# Substitutions in an antibody Fv directed at acylphosphatase

The target was acylphosphatase: MKRVRVIVSGRVQGVGFRYFVQEQAYRFSIKGYVKNMPGGSVEIDAEGEEKQLDNFLAACRRGTVHAQIDKFVVKQIPEYGYTRFRIRHCSDF

The starting Fv, numbered sequentially along each chain, was: VH: QVQLVQSGAEVKKPGASVKVSCKASGYTFTSYIMNWVRQAPGQGLEWMGEILLFLGSAYYDEKFQGRVTMTRDTSISTAYMELSRLRSDDTAVYYCAREDFSTPGGLDYWGQGTTVTVSS VL: DIQMTQSPSFLSASVGDRVTITCRASQSIYQGLAWYQQKPEKAPKRLIYKTSRLASGVPSRFSGSGSGTEFTLTISSLQPEDFATYYCQQLDNRPHTFGQGTKLEIK

Modelled complex:
Amino acid sequence: MKRVRVIVSGRVQGVGFRYFVQEQAYRFSIKGYVKNMPGGSVEIDAEGEEKQLDNFLAACRRGTVHAQIDKFVVKQIPEYGYTRFRIRHCSDF
Amino acid sequence: QVQLVQSGAEVKKPGASVKVSCKASGYTFTSYIMNWVRQAPGQGLEWMGEILLFLGSAYYDEKFQGRVTMTRDTSISTAYMELSRLRSDDTAVYYCAREDFSTPGGLDYWGQGTTVTVSS
Amino acid sequence: DIQMTQSPSFLSASVGDRVTITCRASQSIYQGLAWYQQKPEKAPKRLIYKTSRLASGVPSRFSGSGSGTEFTLTISSLQPEDFATYYCQQLDNRPHTFGQGTKLEIK
């Protein structure tokens, strides 16, 4: 089990990207959250088995037909113990 | 200073295997994706696959599935590409090339190339 | 798979000329295109990434543009050292396919 924090920059808000990330999280059994950040970036907090986490990160970094990824900055952080993957809204500040 | 230094030229017979190494220096090895690209004599560039160096996941062009294996050893900052069941049309120069994981944009540094000749 | 088709396959031009090389994708490209220069017996060198962004150390006479299925590399004033083969590469989907190349000869 590993956990990463990802900051994704580019044309990534308002383009269905968070829903795409949630879909990939289900596909690879990843727990955590994704949310829009002030300033236009997206934060992903992802926890899972190493190989599945790598697959998840690769899929998200590739983006979608509507989301253009300019930066995809990953940092390993201590495990938390998430039990599900959720889209968090800006109001959850 | 970024460097990618590949292993030396190889001559192989059909049916054999080859393993090409790519030793990296001058940057944080695990922050990148290593790509492998080959070029047959007089031909264009052909993407073979990539390995995400952080956790070691590899992805191959379907054309090479079952014959290619890409690995890495993070302790010596070295990536490997092994191609099995060689045939004469595998004769090519094989390149490793790195891709910045944080900044998608293609292959920013290339190794010098490794010539593999497959002949009977 | 996304197929990349370059045109022309061969190009002959004089020093000082403006040169344009075209790359066409079999389906739309959204994550951008890279362009590479390769001289004989040398590894490729990246010129352009994300369609129009100049790689570090690349002369400003090189530029890239395009969107959707059609992309161009332009050399605004051809120099003798620009004799090479040029390749585009799409990065939207695996496999990350290259164009077949354009060989530029200096007249």

None of these binders was made or assayed; all structures and binding effects were computed.

1. Heavy Phe101→Leu replaced a CDR-H3 residue that lay against target Arg61, Phe72 and Val74 and hydrogen-bonded to Arg61 through its backbone. In essence, the substitution pushed predicted binding sharply downward. No reliable pose emerged, but the smaller side chain may have filled this surface poorly in the starting design.

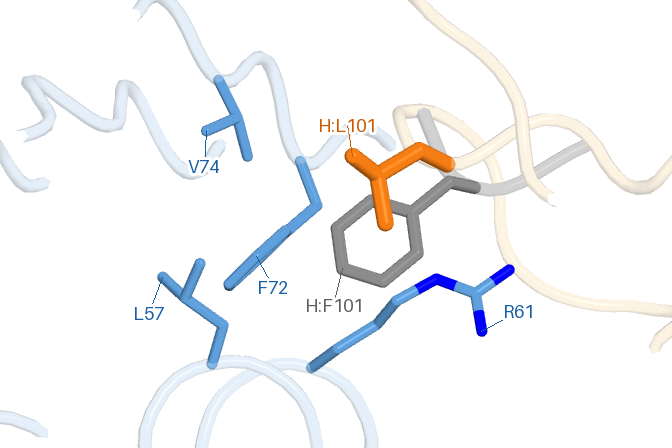
Heavy Phe101→Leu, with the old side chain in gray, the new in orange, and target Leu57, Arg61, Phe72 and Val74 in blue. The close-ups each come from a single predicted structure, whose polar contacts are dashed; the text follows the consensus of the predictions, so the two can differ.

2. Heavy Phe101→Leu was paired with heavy Pro104→Ile, which removed a proline resting on target Arg61. The pair was evaluated for binding, and the prediction was strongly unfavorable. The complex could not be modelled with confidence. Losing proline may have loosened the loop, although its share was not isolated.

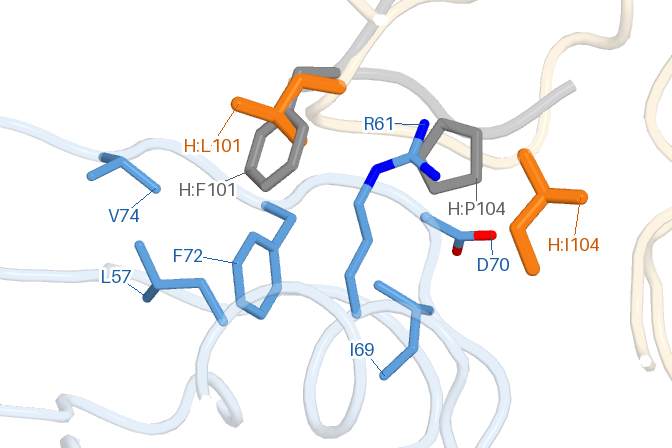
Heavy Phe101→Leu and Pro104→Ile, overlaid on the earlier pose, near target Arg61, Phe72 and Val74.

3. Light Lys50→His altered a CDR-L2 residue that hydrogen-bonded to the backbone of target Ile69. Weaker binding was computed for this mutant. Its pose was uncertain, but histidine was plausibly too short to reach the same backbone.

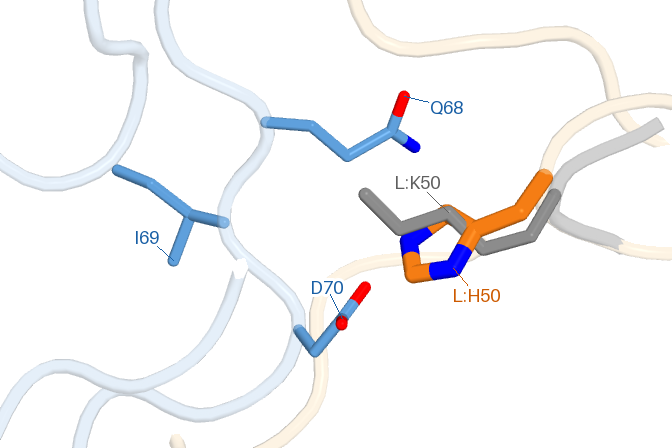
Light Lys50→His beside target Gln68, Ile69 and Asp70.

4. Heavy Phe101→Leu was combined with heavy Ser102→Ala, at a serine that shared a backbone hydrogen bond with target Phe72. With both, the binder was predicted to rank far below the running best, still the starting design. No dependable pose was obtained. Since alanine can make the same backbone bond, the leucine was the likelier cause.

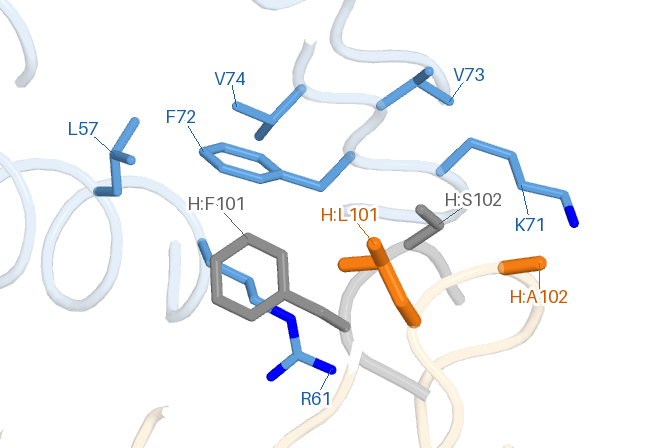
Heavy Phe101→Leu and Ser102→Ala, overlaid on the earlier pose, near target Arg61, Phe72, Val73 and Val74.

5. Heavy Phe54→Leu and light Asp92→Tyr changed residues that grazed target Gln76 and Arg62, respectively. Overall, they left predicted binding about where it was and were not retained. The leucine met target Val74, while the tyrosine lay against target Arg62 and bonded to it through its own backbone. These gains may have been offset, as heavy Leu55 lost contact with target Glu50 and light Gln31 lost its bonds to target Thr64 and Ala67.

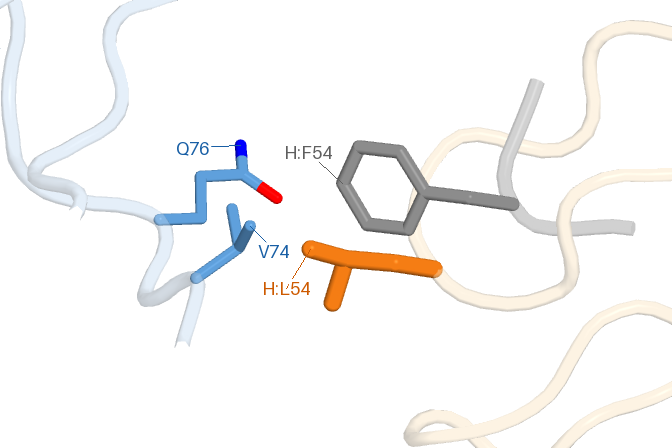
Heavy Phe54→Leu beside target Val74 and Gln76.

6. Light Gln31→Ile and Gly32→Phe altered CDR-L1, where the glutamine hydrogen-bonded to the backbone of target Thr64, Ala67 and Ile69 and the glycine made no lasting contact. On evaluation, the predicted effect was strongly unfavorable. The pose was unresolved, but isoleucine could not supply the amide's bonds, and phenylalanine may have crowded the loop.

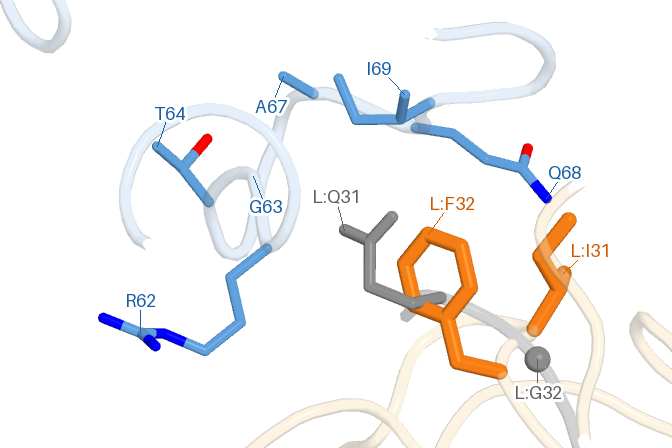
Light Gln31→Ile and Gly32→Phe, overlaid on the earlier pose, near target Thr64, Ala67 and Ile69.

7. Heavy Leu55→Asp replaced a residue touching target Lys2, Glu50 and Asp54, while heavy Phe101→Ala removed the ring against target Arg61, Phe72 and Val74. Much weaker binding was computed, with no trustworthy pose. Repulsion from the target's acidic residues, a cavity left by the ring, or both could have been responsible.

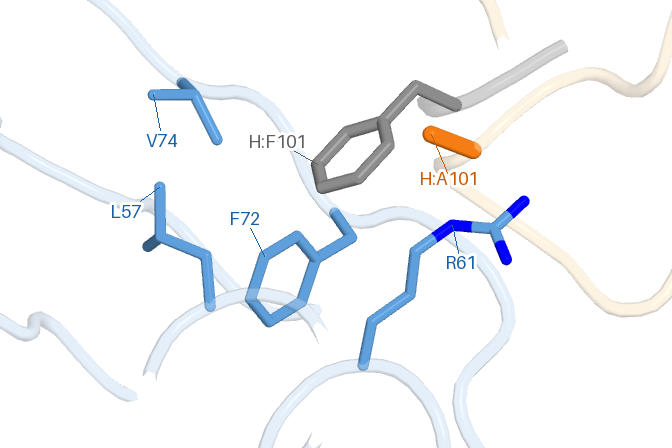
Heavy Phe101→Ala, overlaid on the earlier pose, near target Leu57, Arg61, Phe72 and Val74.

8. Heavy Pro104→Ile and light Gln31→Ile exchanged the proline on target Arg61 and the glutamine bonded to the target backbone. With these, the binder was expected to fall far below the running best. It could not be placed reliably, and the loss could not be assigned to either substitution alone.

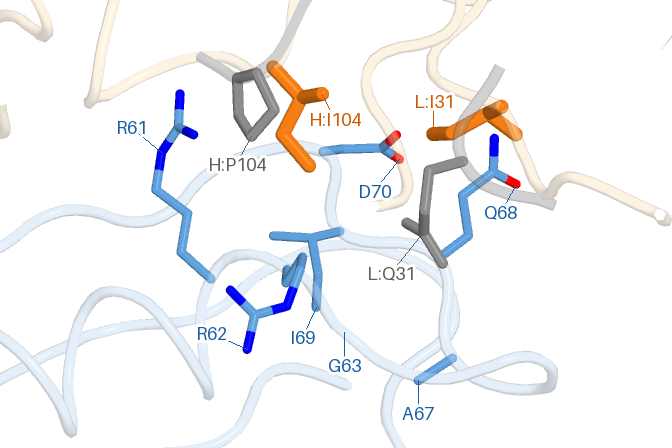
Light Gln31→Ile and heavy Pro104→Ile, overlaid on the earlier pose, near target Arg61, Arg62, Ala67 and Ile69.

9. Heavy Leu52→Asn, at a CDR-H2 residue lying against target Asp54, accompanied heavy Phe101→Leu. Together they pushed predicted binding sharply upward, and this mutant became the running best. Heavy Asn52 hydrogen-bonded to target Asp54, which lost its bonds to heavy Ser57 but gained a salt bridge with light Arg94. Heavy Leu101 kept the backbone bond to target Arg61 and the contact with Val74. The backbone of heavy Ala58 bonded to target Lys51, although heavy Arg72 approached the like charge of target Lys2. Given mutant 1, the asparagine made the difference here, perhaps by resettling the interface around target Asp54.

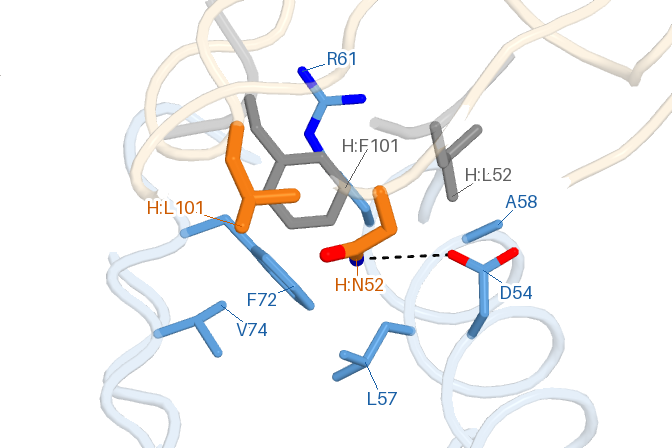
Heavy Phe101→Leu and Leu52→Asn near target Asp54, Arg61, Phe72 and Val74.

10. Heavy Ser57→Asn and Ser102→Asn enlarged two serines, the first touching target Asp54, the second bonded to target Phe72 and touching Val73. The pair was assessed, and the prediction for binding was strongly unfavorable. Heavy Asn57 hydrogen-bonded to target Asp54 and touched Lys51, and heavy Asn102 added a bond to the backbone of target Val74, while heavy Ala58 lost its bond to target Lys51. These contacts did not explain so large a decline, though burying polar amides may have been costly.

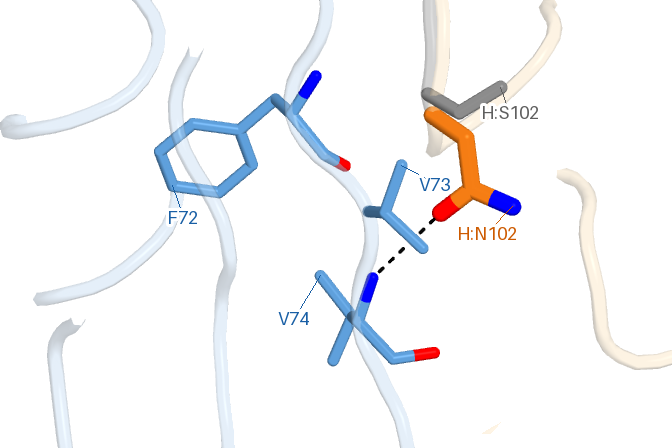
Heavy Ser102→Asn beside target Phe72, Val73 and Val74.

11. Heavy Phe54→Trp was joined to light Gln31→Ile. In the running best, the phenylalanine contacted target Val4 and Gln76 and bonded through its backbone to Lys2, while the glutamine bonded to the backbone of target Arg62, Thr64 and Ala67. The computation gave much weaker binding and no credible pose. Every mutant carrying light Ile31 had fared similarly, which implicated the lost amide without excluding tryptophan's bulk.

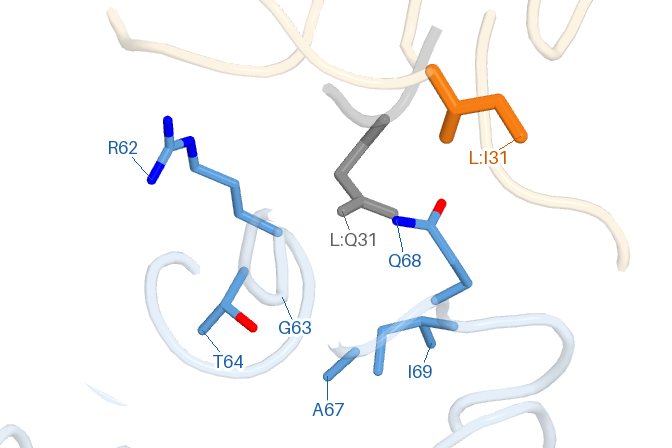
Light Gln31→Ile, overlaid on the earlier pose, near target Arg62, Thr64 and Ala67.

12. Heavy Phe54→Leu alone removed the ring lying on target Val4 and Gln76. With it, the binder was predicted to rank above the running best, and the substitution was carried forward. Leucine only brushed target Lys2, Val74 and Gln76, and the bond from heavy Ala58 to target Lys51 disappeared. The sparser contacts did not account for the gain; a smaller side chain may have eased crowding.

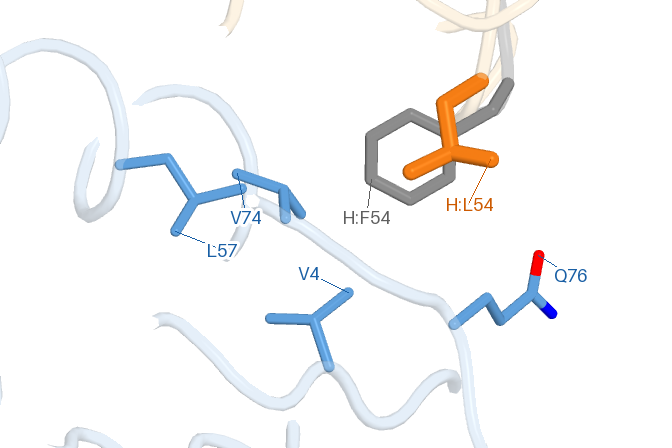
Heavy Phe54→Leu near target Val4, Leu57, Val74 and Gln76.

13. Light Arg53→Lys changed the residue forming a salt bridge with target Asp70. It moved predicted binding essentially nowhere, and arginine was kept. Lysine scarcely reached the aspartate, suggesting that the bridge contributed little or that a nearby positive charge sufficed.

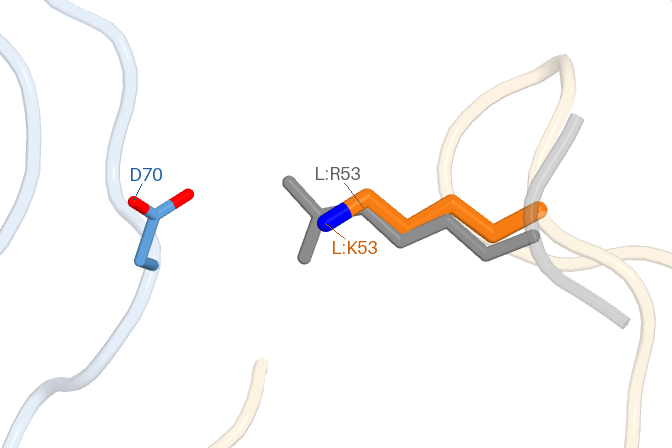
Light Arg53→Lys beside target Asp70.

14. Heavy Asn52→Leu reverted the residue hydrogen-bonded to target Asp54, and heavy Ser102→Ala trimmed the one beside target Phe72 and Val73. Evaluation returned a favorable binding prediction, making this mutant the running best. Heavy Leu52 only skimmed target Asp54 and Leu57, while heavy Ala102 preserved the backbone bond to target Phe72 and the contact with Val73. Heavy Ser57 regained a bond to target Asp54, and heavy Arg72 no longer sat near target Lys2. Either shift, or alanine's match to the nonpolar valine, might have helped; the two substitutions were not separated.

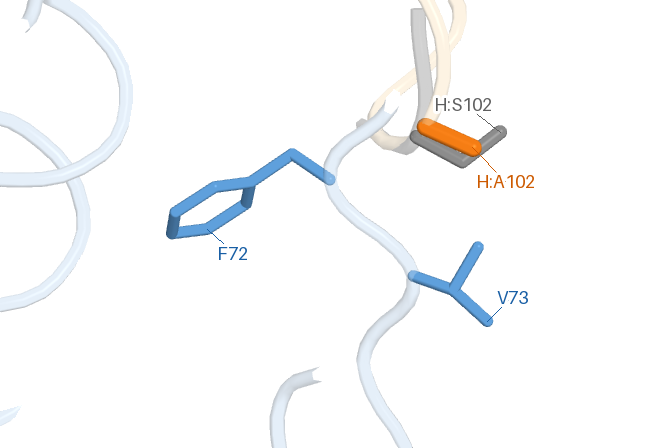
Heavy Ser102→Ala beside target Phe72 and Val73.

15. Heavy Leu101→Phe restored the original ring where leucine touched target Val74 and bonded through its backbone to Arg61. Much weaker binding was computed, so leucine stayed. The ring recovered its contacts with target Arg61 and Phe72, but heavy Leu54 came away from target Val74 and Gln76, and light Arg94 lost its salt bridge with target Asp54. In this background, the ring probably seated the binder in a way that sacrificed contacts elsewhere.

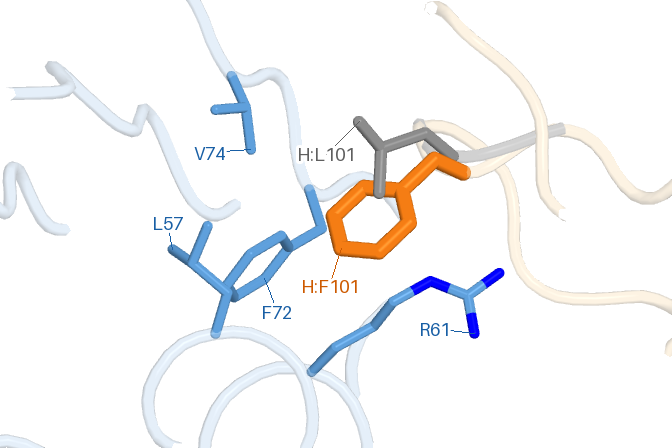
Heavy Leu101→Phe near target Leu57, Arg61, Phe72 and Val74.

The best design overall was mutant 14, which had a confidently modelled interface and was predicted to bind far better than the start. It carried heavy Phe54→Leu, Phe101→Leu and Ser102→Ala, giving the sequence: VH: QVQLVQSGAEVKKPGASVKVSCKASGYTFTSYIMNWVRQAPGQGLEWMGEILLLLGSAYYDEKFQGRVTMTRDTSISTAYMELSRLRSDDTAVYYCAREDLATPGGLDYWGQGTTVTVSS VL: DIQMTQSPSFLSASVGDRVTITCRASQSIYQGLAWYQQKPEKAPKRLIYKTSRLASGVPSRFSGSGSGTEFTLTISSLQPEDFATYYCQQLDNRPHTFGQGTKLEIK

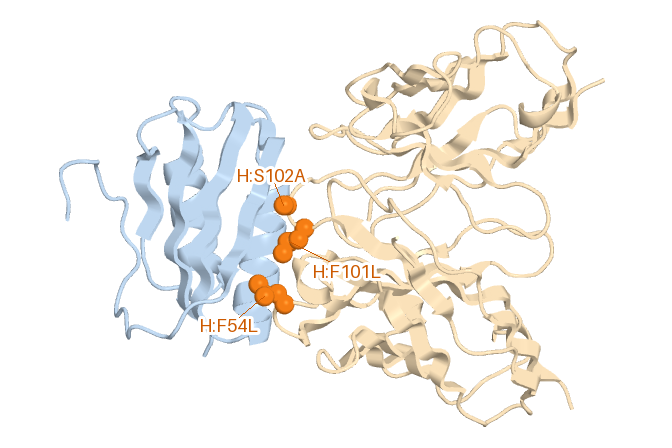
The final complex, with the target in pale blue, the binder in pale orange and the side chains that differ from the start as orange spheres.

The predictions favored a CDR-H3 with compact, nonpolar side chains along the target strand: heavy Leu101 on Val74, and heavy Ala102 on Val73 with its backbone bonded to Phe72. Heavy Glu99, Asp100 and Pro104 held target Arg61 by a salt bridge, a backbone bond and packing, respectively. The preference for heavy Leu101 depended on context, appearing only alongside heavy Asn52 or Leu54. Indeed, the final design differed from the poorly ranked mutant 4 solely by heavy Leu54, which lay on target Val74 and Gln76.

Around this center, the predictions favored hydrogen-bond donors at light Gln31 and Lys50 for the exposed target backbone, with heavy Ser57 and the positive light Arg94 serving target Asp54. Light position 53 accepted either arginine or lysine. The predictions disfavored light His50 and, in the final background, heavy Phe101. Light Ile31 and Phe32, and heavy Trp54, Asp55, Asn57, Ala101, Asn102 and Ile104, also appeared worth avoiding, although each was examined only in combination.